The site considered here, on a VRR-NUC domain-containing protein, posed a problem of shape and polarity. Its phenylalanines, methionines and aliphatic side chains were spread over helix, strand and loop, and a nanobody had to cover this uneven, oily surface while accommodating the charged and polar groups beside it.

Target sequence: MTAEMDIQNSIRLELSRHGHYVFRANVGKVKLPNGRIFDTGLPKGFPDLFGFRGTDGKMFFIEVKNEIGKLRQEQKNFQQAMQITPAICGVARSAAEAVRIVEEG

Starting nanobody, numbered sequentially along the chain: QWQLVESGGGLVQAGGSLRLSCTASGFTGSIFTMGWYRQTAGNEREWVAFIWFIDLTNYADSVKGRFTISRDNAKNTVYLQMNSLKPEDTAVYYCAAIAGPASSPPNGRSIYWGQGTPVTVSS

Predicted starting complex, target first:
């Protein structure tokens, strides 16, 4: 079983290698490509990773889980709310899965 | 009580412009994103434009280059500037707000809708 942080790091690397912009939500601040810094103020339960697809700027949100990880209720609520938006959302357990979610969404 | 109040709809000739406004009140936490939807008779509500917490915007292909979404955080207000309007843009326009995870009620309701503002574009 691979630690979720290792999976998260693999996802960030591979999404970036595919030309997408990805950020960790749990750090509280993000630096945008235009150099601006936002203090997100995001609470616990926000998806582990977010960003935008390099080809068209579509927002994505990726919850990262190891093989046995489960979504908490607030994570499920987030996923459901995003279904009515243009955002790409998913749960990824590997870098390959995350790339498919972002690129096929 | 959490409320979204829309204004700015009406009747306009093709080629004209309208500006819709949506003001959020009563929200105790952060509003994560706000957007505009529209609905024509007999069809499902469809998204039109969204603005995210990082100021990234997304537009439906049918409105790109003609519609611009913006916000004024001091007023908790989102605007939809609709230019070069076409008869096909005729619809009831709805504002939606999505509350962040920490600001959602315990029963999981994360999505809030306005009552809708009709827009009619005559040829």
């Amino acid at each position: 079983m691979t630690a979720e942080m290792d999976i998260q790091n693999s996802i960030r690397l591979e999404l970036s290698r595919h030309g997408h912009y990805v950020f960790r939500a749990n750090v509280g601040k993000v630096k945008l490509p235009n150099g601006r810094i936002f203090d997100t103020g995001l609470p616990k339960g926000f998806p582990d990773l977010f960003g935008f697809r390099g080809t068209d700027g579509k927002m994505f949100f990726i919850e990262v889980k190891n093989e046995i990880g489960k979504l908490r209720q607030e994570q499920k609520n987030f996923q459901q709310a995003m279904q009515i938006t243009p955002a790409i959302c998913g749960v990824a357990r590997s870098a390959a899965e995350a790339v498919r979610i972002v690129e096929e969404g | 009580q959490w409320q979204l109040v829309e204004s700015g709809g009406g009747l306009v000739q093709a080629g004209g412009s309208l500006r819709l406004s949506c003001t959020a009140s009563g929200f105790t936490g952060s509003i994560f994103t706000m957007g505009w939807y529209r609905q024509t008779a007999g069809n499902e509500r469809e998204w039109v434009a969204f603005i995210w917490f990082i100021d990234l915007t997304n537009y439906a292909d049918s409105v790109k280059g003609r519609f611009t979404i913006s916000r004024d955080n001091a007023k908790n207000t989102v605007y939809l500037q609709m230019n070069s309007l076409k008869p096909e843009d005729t619809a009831v326009y709805y504002c939606a707000a999505i509350a962040g995870p920490a600001s959602s009620p315990p029963n999981g309701r994360s999505i809030y809708w306005g009552q809708g503002t009709p827009v009619t574009v005559s040829s």

Every structure and binding effect described here was computed, not measured. Each step mutated the parent, meaning the best nanobody up to that point.

## Step 1: G100M and P105S

Neither G100 nor P105, both in the binder's CDR3, had a lasting contact with the target. With G100M and P105S, the design scored above the start and became the parent. M100 reached target P43 while S105 stayed free, so added nonpolar contact was a plausible cause, although the mutations were not tested separately.

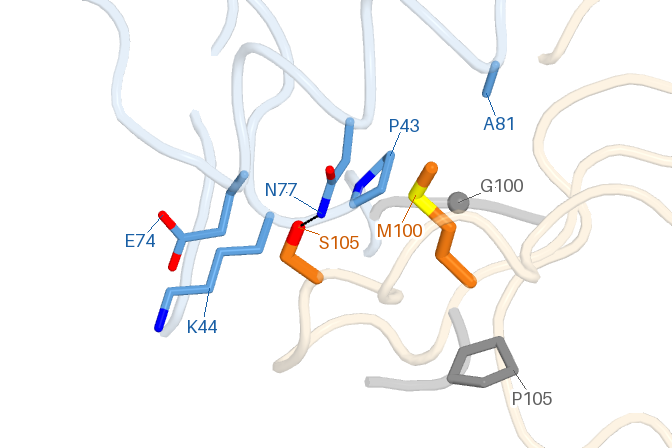
G100M and P105S near target P43, K44 and E74, with old side chains gray, new ones orange and target residues blue. The close-ups each come from a single predicted structure, whose polar contacts are dashed; only those that persist from model to model count as bonds in the text.

## Step 2: S105Y

S105Y put an aromatic ring in place of that free serine. The score was essentially unchanged, and the parent stayed. The tyrosine found no steady partner either, and binder F32 lost its contact with target P43.

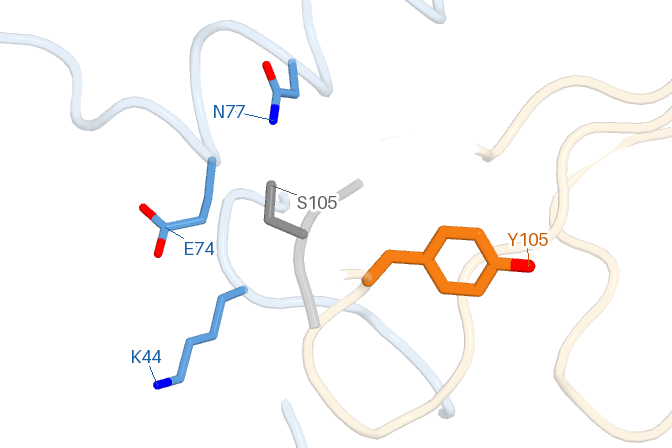
S105Y beside target K44, E74 and N77.

## Step 3: S103W

S103W enlarged another CDR3 serine that had no regular partner. Predicted affinity held about level, so the mutation was dropped. W103 lay against target P43, F46, N77 and F78, with hydrogen bonds to N77 and the K44 backbone, while binder F32 left target P43. The contacts did not explain why so much new packing brought no gain.

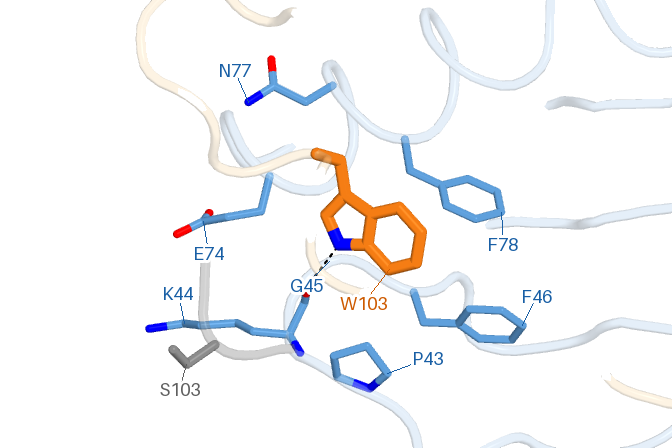
S103W near target P43, K44, F46, N77 and F78, with the old binder laid onto the new pose.

## Step 4: F32I

F32I removed a CDR1 ring that touched target P43, F46, F61, F78 and M82. The mutation was predicted to boost binding and was kept. I32 retained only target F46, but binder S30 gained target P43, and binder M100 gained target G45 and F46. The smaller side chain may have let its neighbors settle closer.

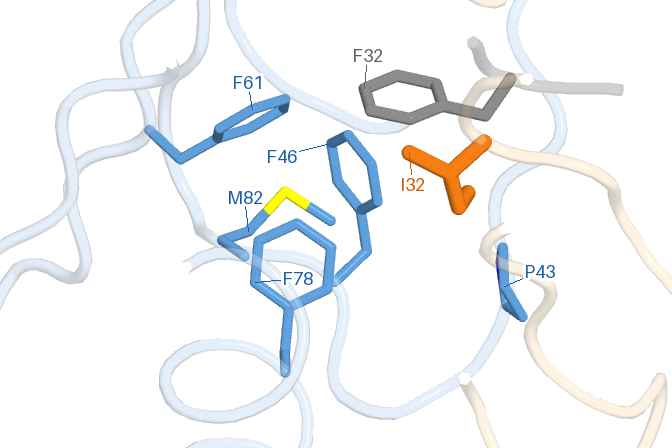
F32I among target P43, F46, F61, F78 and M82.

## Step 5: F50V and S110T

F50V shrank a CDR2 residue resting on target T85 and P86, and S110T altered a CDR3 residue that grazed target A81. The pair was superior by the score and was carried forward. V50 kept target P86, and T110 brushed target N77 and A81. These small shifts revealed neither the reason nor which mutation mattered.

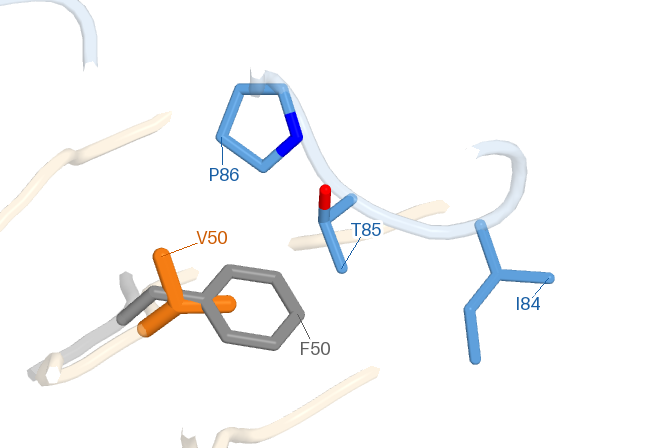
Binder F50V beside target I84, T85 and P86.

## Step 6: I54W

I54W enlarged a CDR2 side chain that sat against target F52 and M59. Predicted affinity decreased, and I54 stayed. The tryptophan met target L32, F50 and M59 and made a backbone hydrogen bond to target N34, but lost target F52. It was perhaps too bulky for the place isoleucine had occupied.

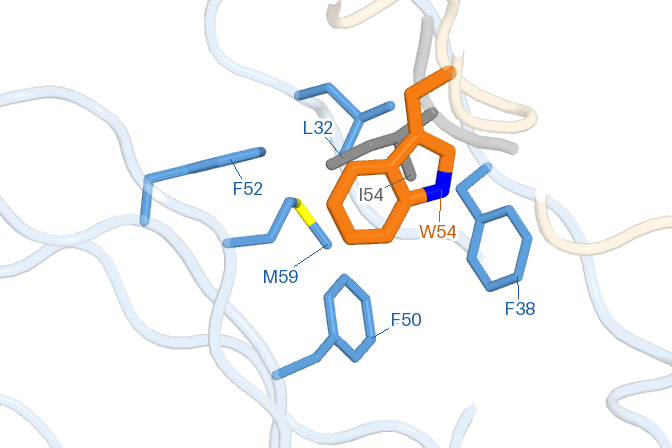
I54W among target L32, F50, F52 and M59.

## Step 7: I98W and I111R

I98W and I111R changed two CDR3 isoleucines on a target helix, where both touched A81 and I84 and the first also touched M82. The variant scored far below the parent. W98 lost target I84, and R111 lost target A81. Extra bulk, a charge against nonpolar surface, or both probably spoiled the fit.

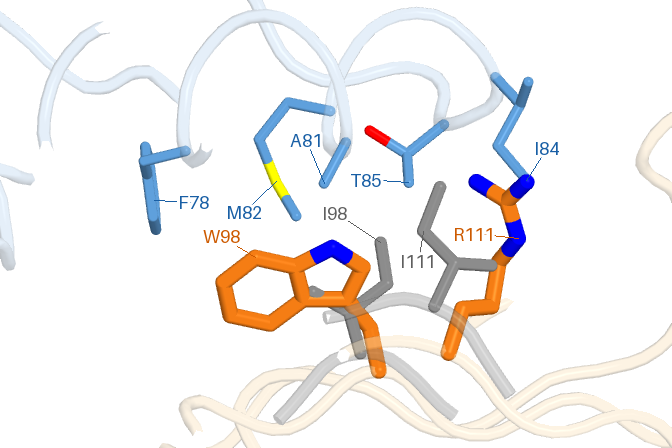
I98W and I111R against target A81, M82 and I84.

## Step 8: T33N and W52Q

T33N changed a CDR1 residue that skimmed target T85, while W52Q replaced a CDR2 ring spanning target M59, F61, M82, T85 and A87. By the model, this variant was far less likely to bind. No reliable pose emerged. Loss of the broad hydrophobic ring was a likely cause, though T33N could have contributed.

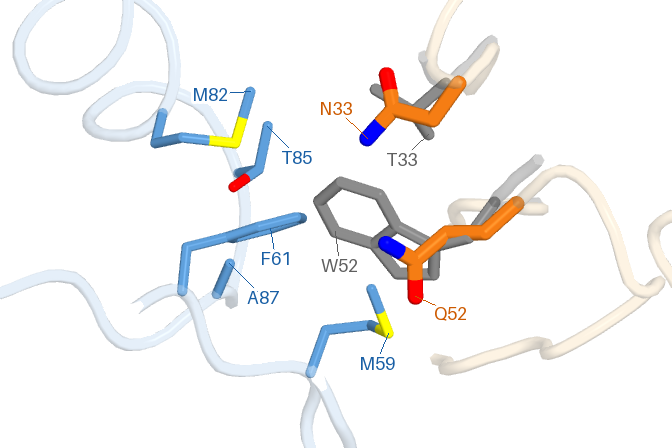
W52Q and T33N near target M59, F61, M82 and T85, with the variant laid onto the parent's pose.

## Step 9: I54L and L56D

Binder I54 and L56 both leaned on target F52 and M59. Together, I54L and L56D were predicted to diminish binding greatly. The nanobody adopted a different pose, with L54 on target F23 and D56 in a salt bridge with target R12. Burying a carboxylate on the original patch may have been too costly, but its effect was not isolated.

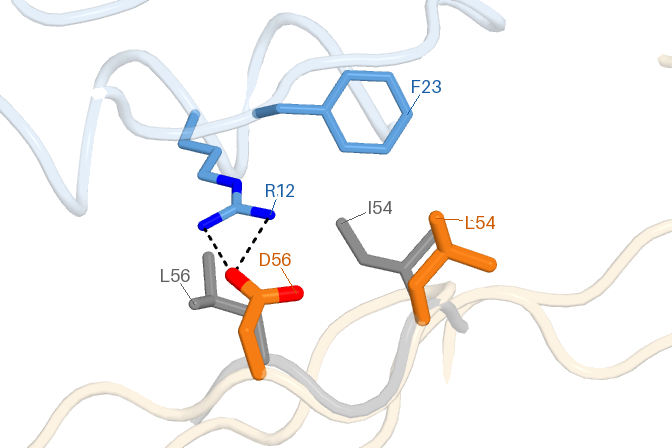
I54L and L56D near target R12 and F23, with the old binder laid onto the new pose.

## Step 10: W52I

W52I alone replaced the ring covering target M59, F61, M82, T85 and A87. Predicted affinity decreased sharply, and the nanobody could not be placed with confidence. Hydrophobicity was apparently not enough without the size and flat shape of tryptophan.

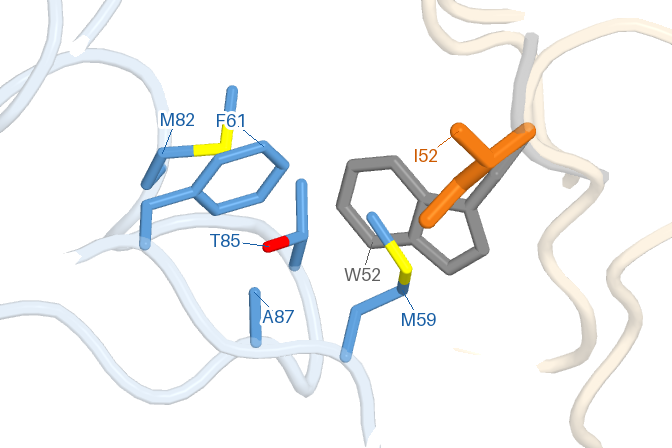
W52I near target M59, F61 and M82, with the variant laid onto the parent's pose.

## Step 11: F53Y and D55K

In CDR2, F53Y added a hydroxyl to a ring lying on target F38, F46 and F50, and D55K reversed a charge paired with target R36. The result was far inferior by the score. Y53 touched only target L42, and K55 had no stable partner. The lost salt bridge, a hydroxyl among nonpolar rings, or both could have been responsible.

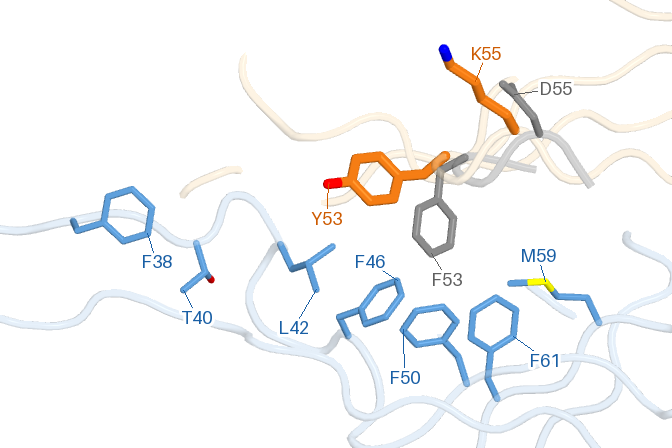
F53Y and D55K near target F38, L42, F46 and F50.

## Step 12: F53D and M100E

F53D and M100E introduced two acids. Binder F53 had contacted target F38, F46 and F50, and binder M100 had covered target P43, G45, F46 and F78. The design scored far below the parent and gave no dependable pose. Either carboxylate would presumably have had to shed water with little compensation on these nonpolar surfaces.

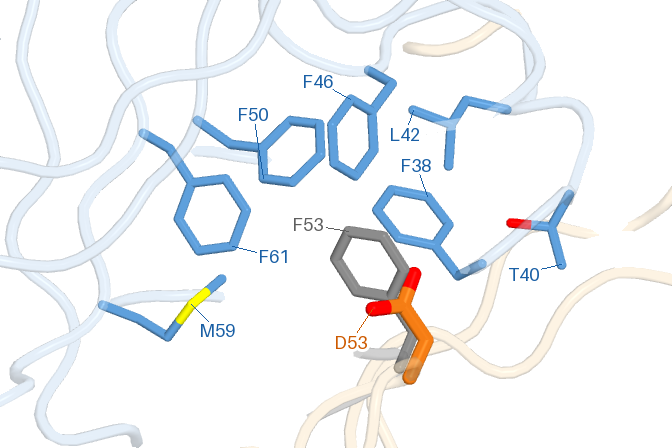
F53D near target F38, F46 and F50, with the variant laid onto the parent's pose.

## Step 13: T110Y

The parent was still that of step 5, and T110Y extended a residue only lightly touching target N77 and A81. Predicted affinity increased, making this the new parent. Y110 packed against target N77, F78 and A81, while binder P106 gained contact with target Q73 and a backbone hydrogen bond to target N77. The ring seemed to bridge a gap to the helix and help seat CDR3.

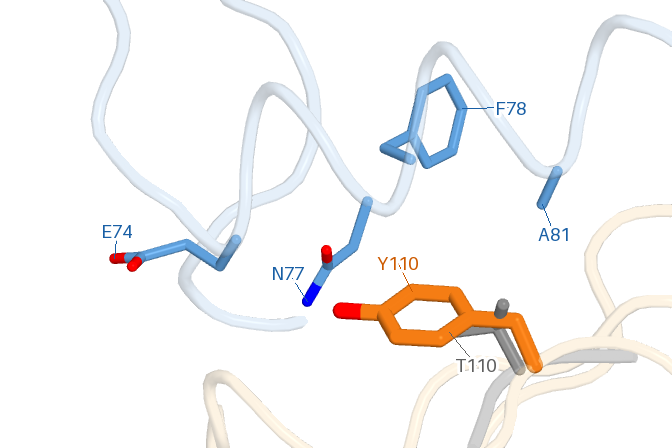
T110Y beside target N77, F78 and A81.

## Step 14: T33K and P106S

T33K put a charge where the binder grazed target T85, and P106S replaced the proline that met target Q73 and N77. The model rated the variant much less likely to bind and found no convincing pose. Lysine may have crowded the interface, or serine may have loosened CDR3.

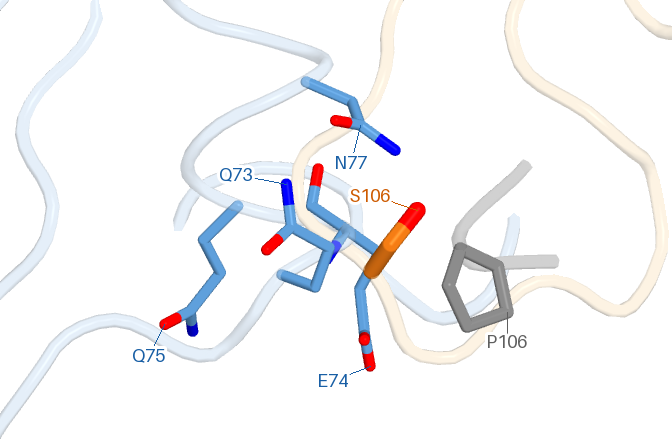
P106S near target Q73 and N77, with the variant laid onto the parent's pose.

## Step 15: W52L

W52L substituted leucine for the ring on target M59, F61, M82, T85 and A87. It was predicted to diminish binding severely, and the pose was uncertain. Like isoleucine, leucine was probably too small to span this patch.

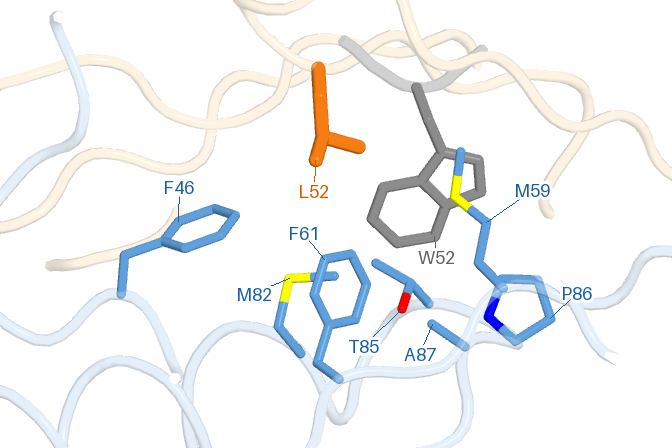
W52L among target M59, F61, M82, T85 and A87.

## Step 16: W52S and S104W

W52S removed the same ring, while S104W added one at a CDR3 position in slight contact with target K44 and E74. This variant scored far below the parent, with no trustworthy pose. That fitted the other replacements of W52, although the effect of S104W alone remained unknown.

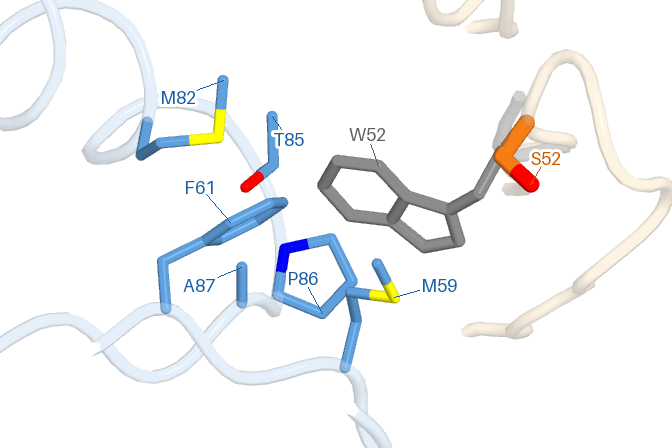
W52S near target M59, F61 and M82, with the variant laid onto the parent's pose.

## Step 17: N58D

N58D charged a CDR2 residue that touched target P86 and hydrogen-bonded to the backbone of target G57. The variant scored about even with the parent and was not kept. D58 held target P86 and traded the hydrogen bond for a salt bridge with target K58, while binder P106 lost target Q73 and N77. Gains and losses may have canceled.

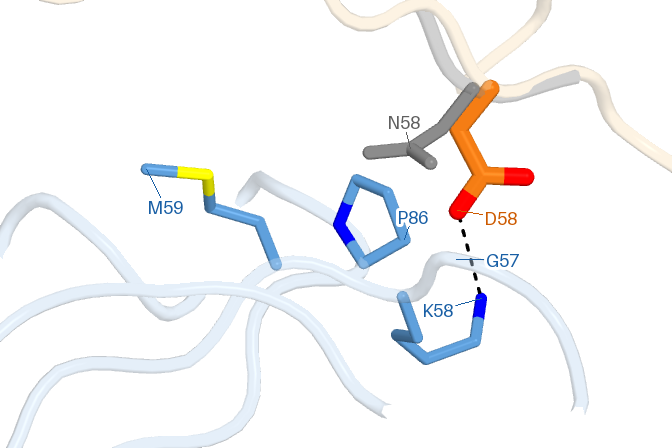
N58D beside target G57, K58 and P86.

## Step 18: I32W

I32W placed a large ring where isoleucine touched target F46 and F78. Predicted affinity decreased steeply, and the parent stood. W32 kept both contacts, but binder S30 lost target P43, and binder F53 lost target L42 and F46. As step 4 suggested, bulk here probably held neighboring residues off the target.

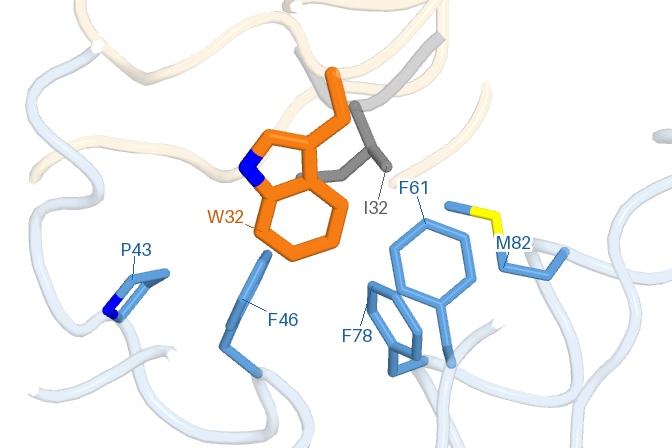
I32W among target P43, F46 and F78.

## What the predictions favored

The best design came from step 13. It carried F32I, F50V, G100M, P105S and S110Y relative to the start, scored far above it, and had a confidently predicted interface.

Final sequence: QWQLVESGGGLVQAGGSLRLSCTASGFTGSIITMGWYRQTAGNEREWVAVIWFIDLTNYADSVKGRFTISRDNAKNTVYLQMNSLKPEDTAVYYCAAIAMPASSSPNGRYIYWGQGTPVTVSS

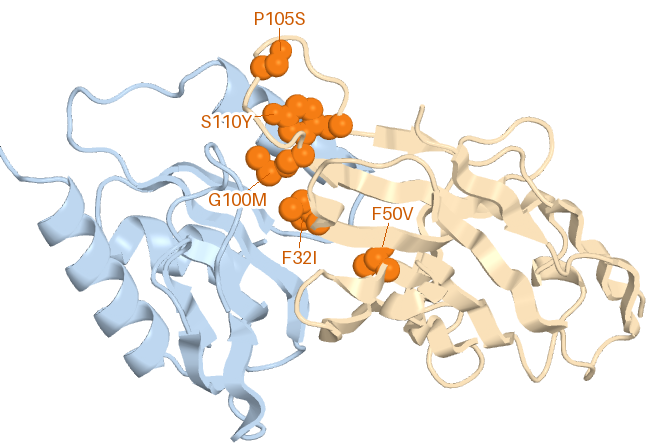
The final complex, with the target pale blue, the binder pale orange and side chains that differ from the start as orange spheres.

The predictions favored a hydrophobic CDR2 built around W52, which covered target M59, F61 and M82. Every variant lacking it scored far lower. Beside it, isoleucine was preferred to tryptophan at binder position 54. Paired mutations suggested, less directly, keeping binder F53 and L56 nonpolar, D55 acidic opposite target R36, and binder I98 and I111 aliphatic against the helix.

Elsewhere on the binder, the model preferred a compact isoleucine at 32 and a tyrosine at 110 that reached target N77, F78 and A81. Binder M100 and V50 each arrived in a favorable pair, while large rings at 103 or 105 added nothing. The predictions weighed against shrinking W52, adding bulk at 32 or 54, and placing charges on the target's nonpolar patches.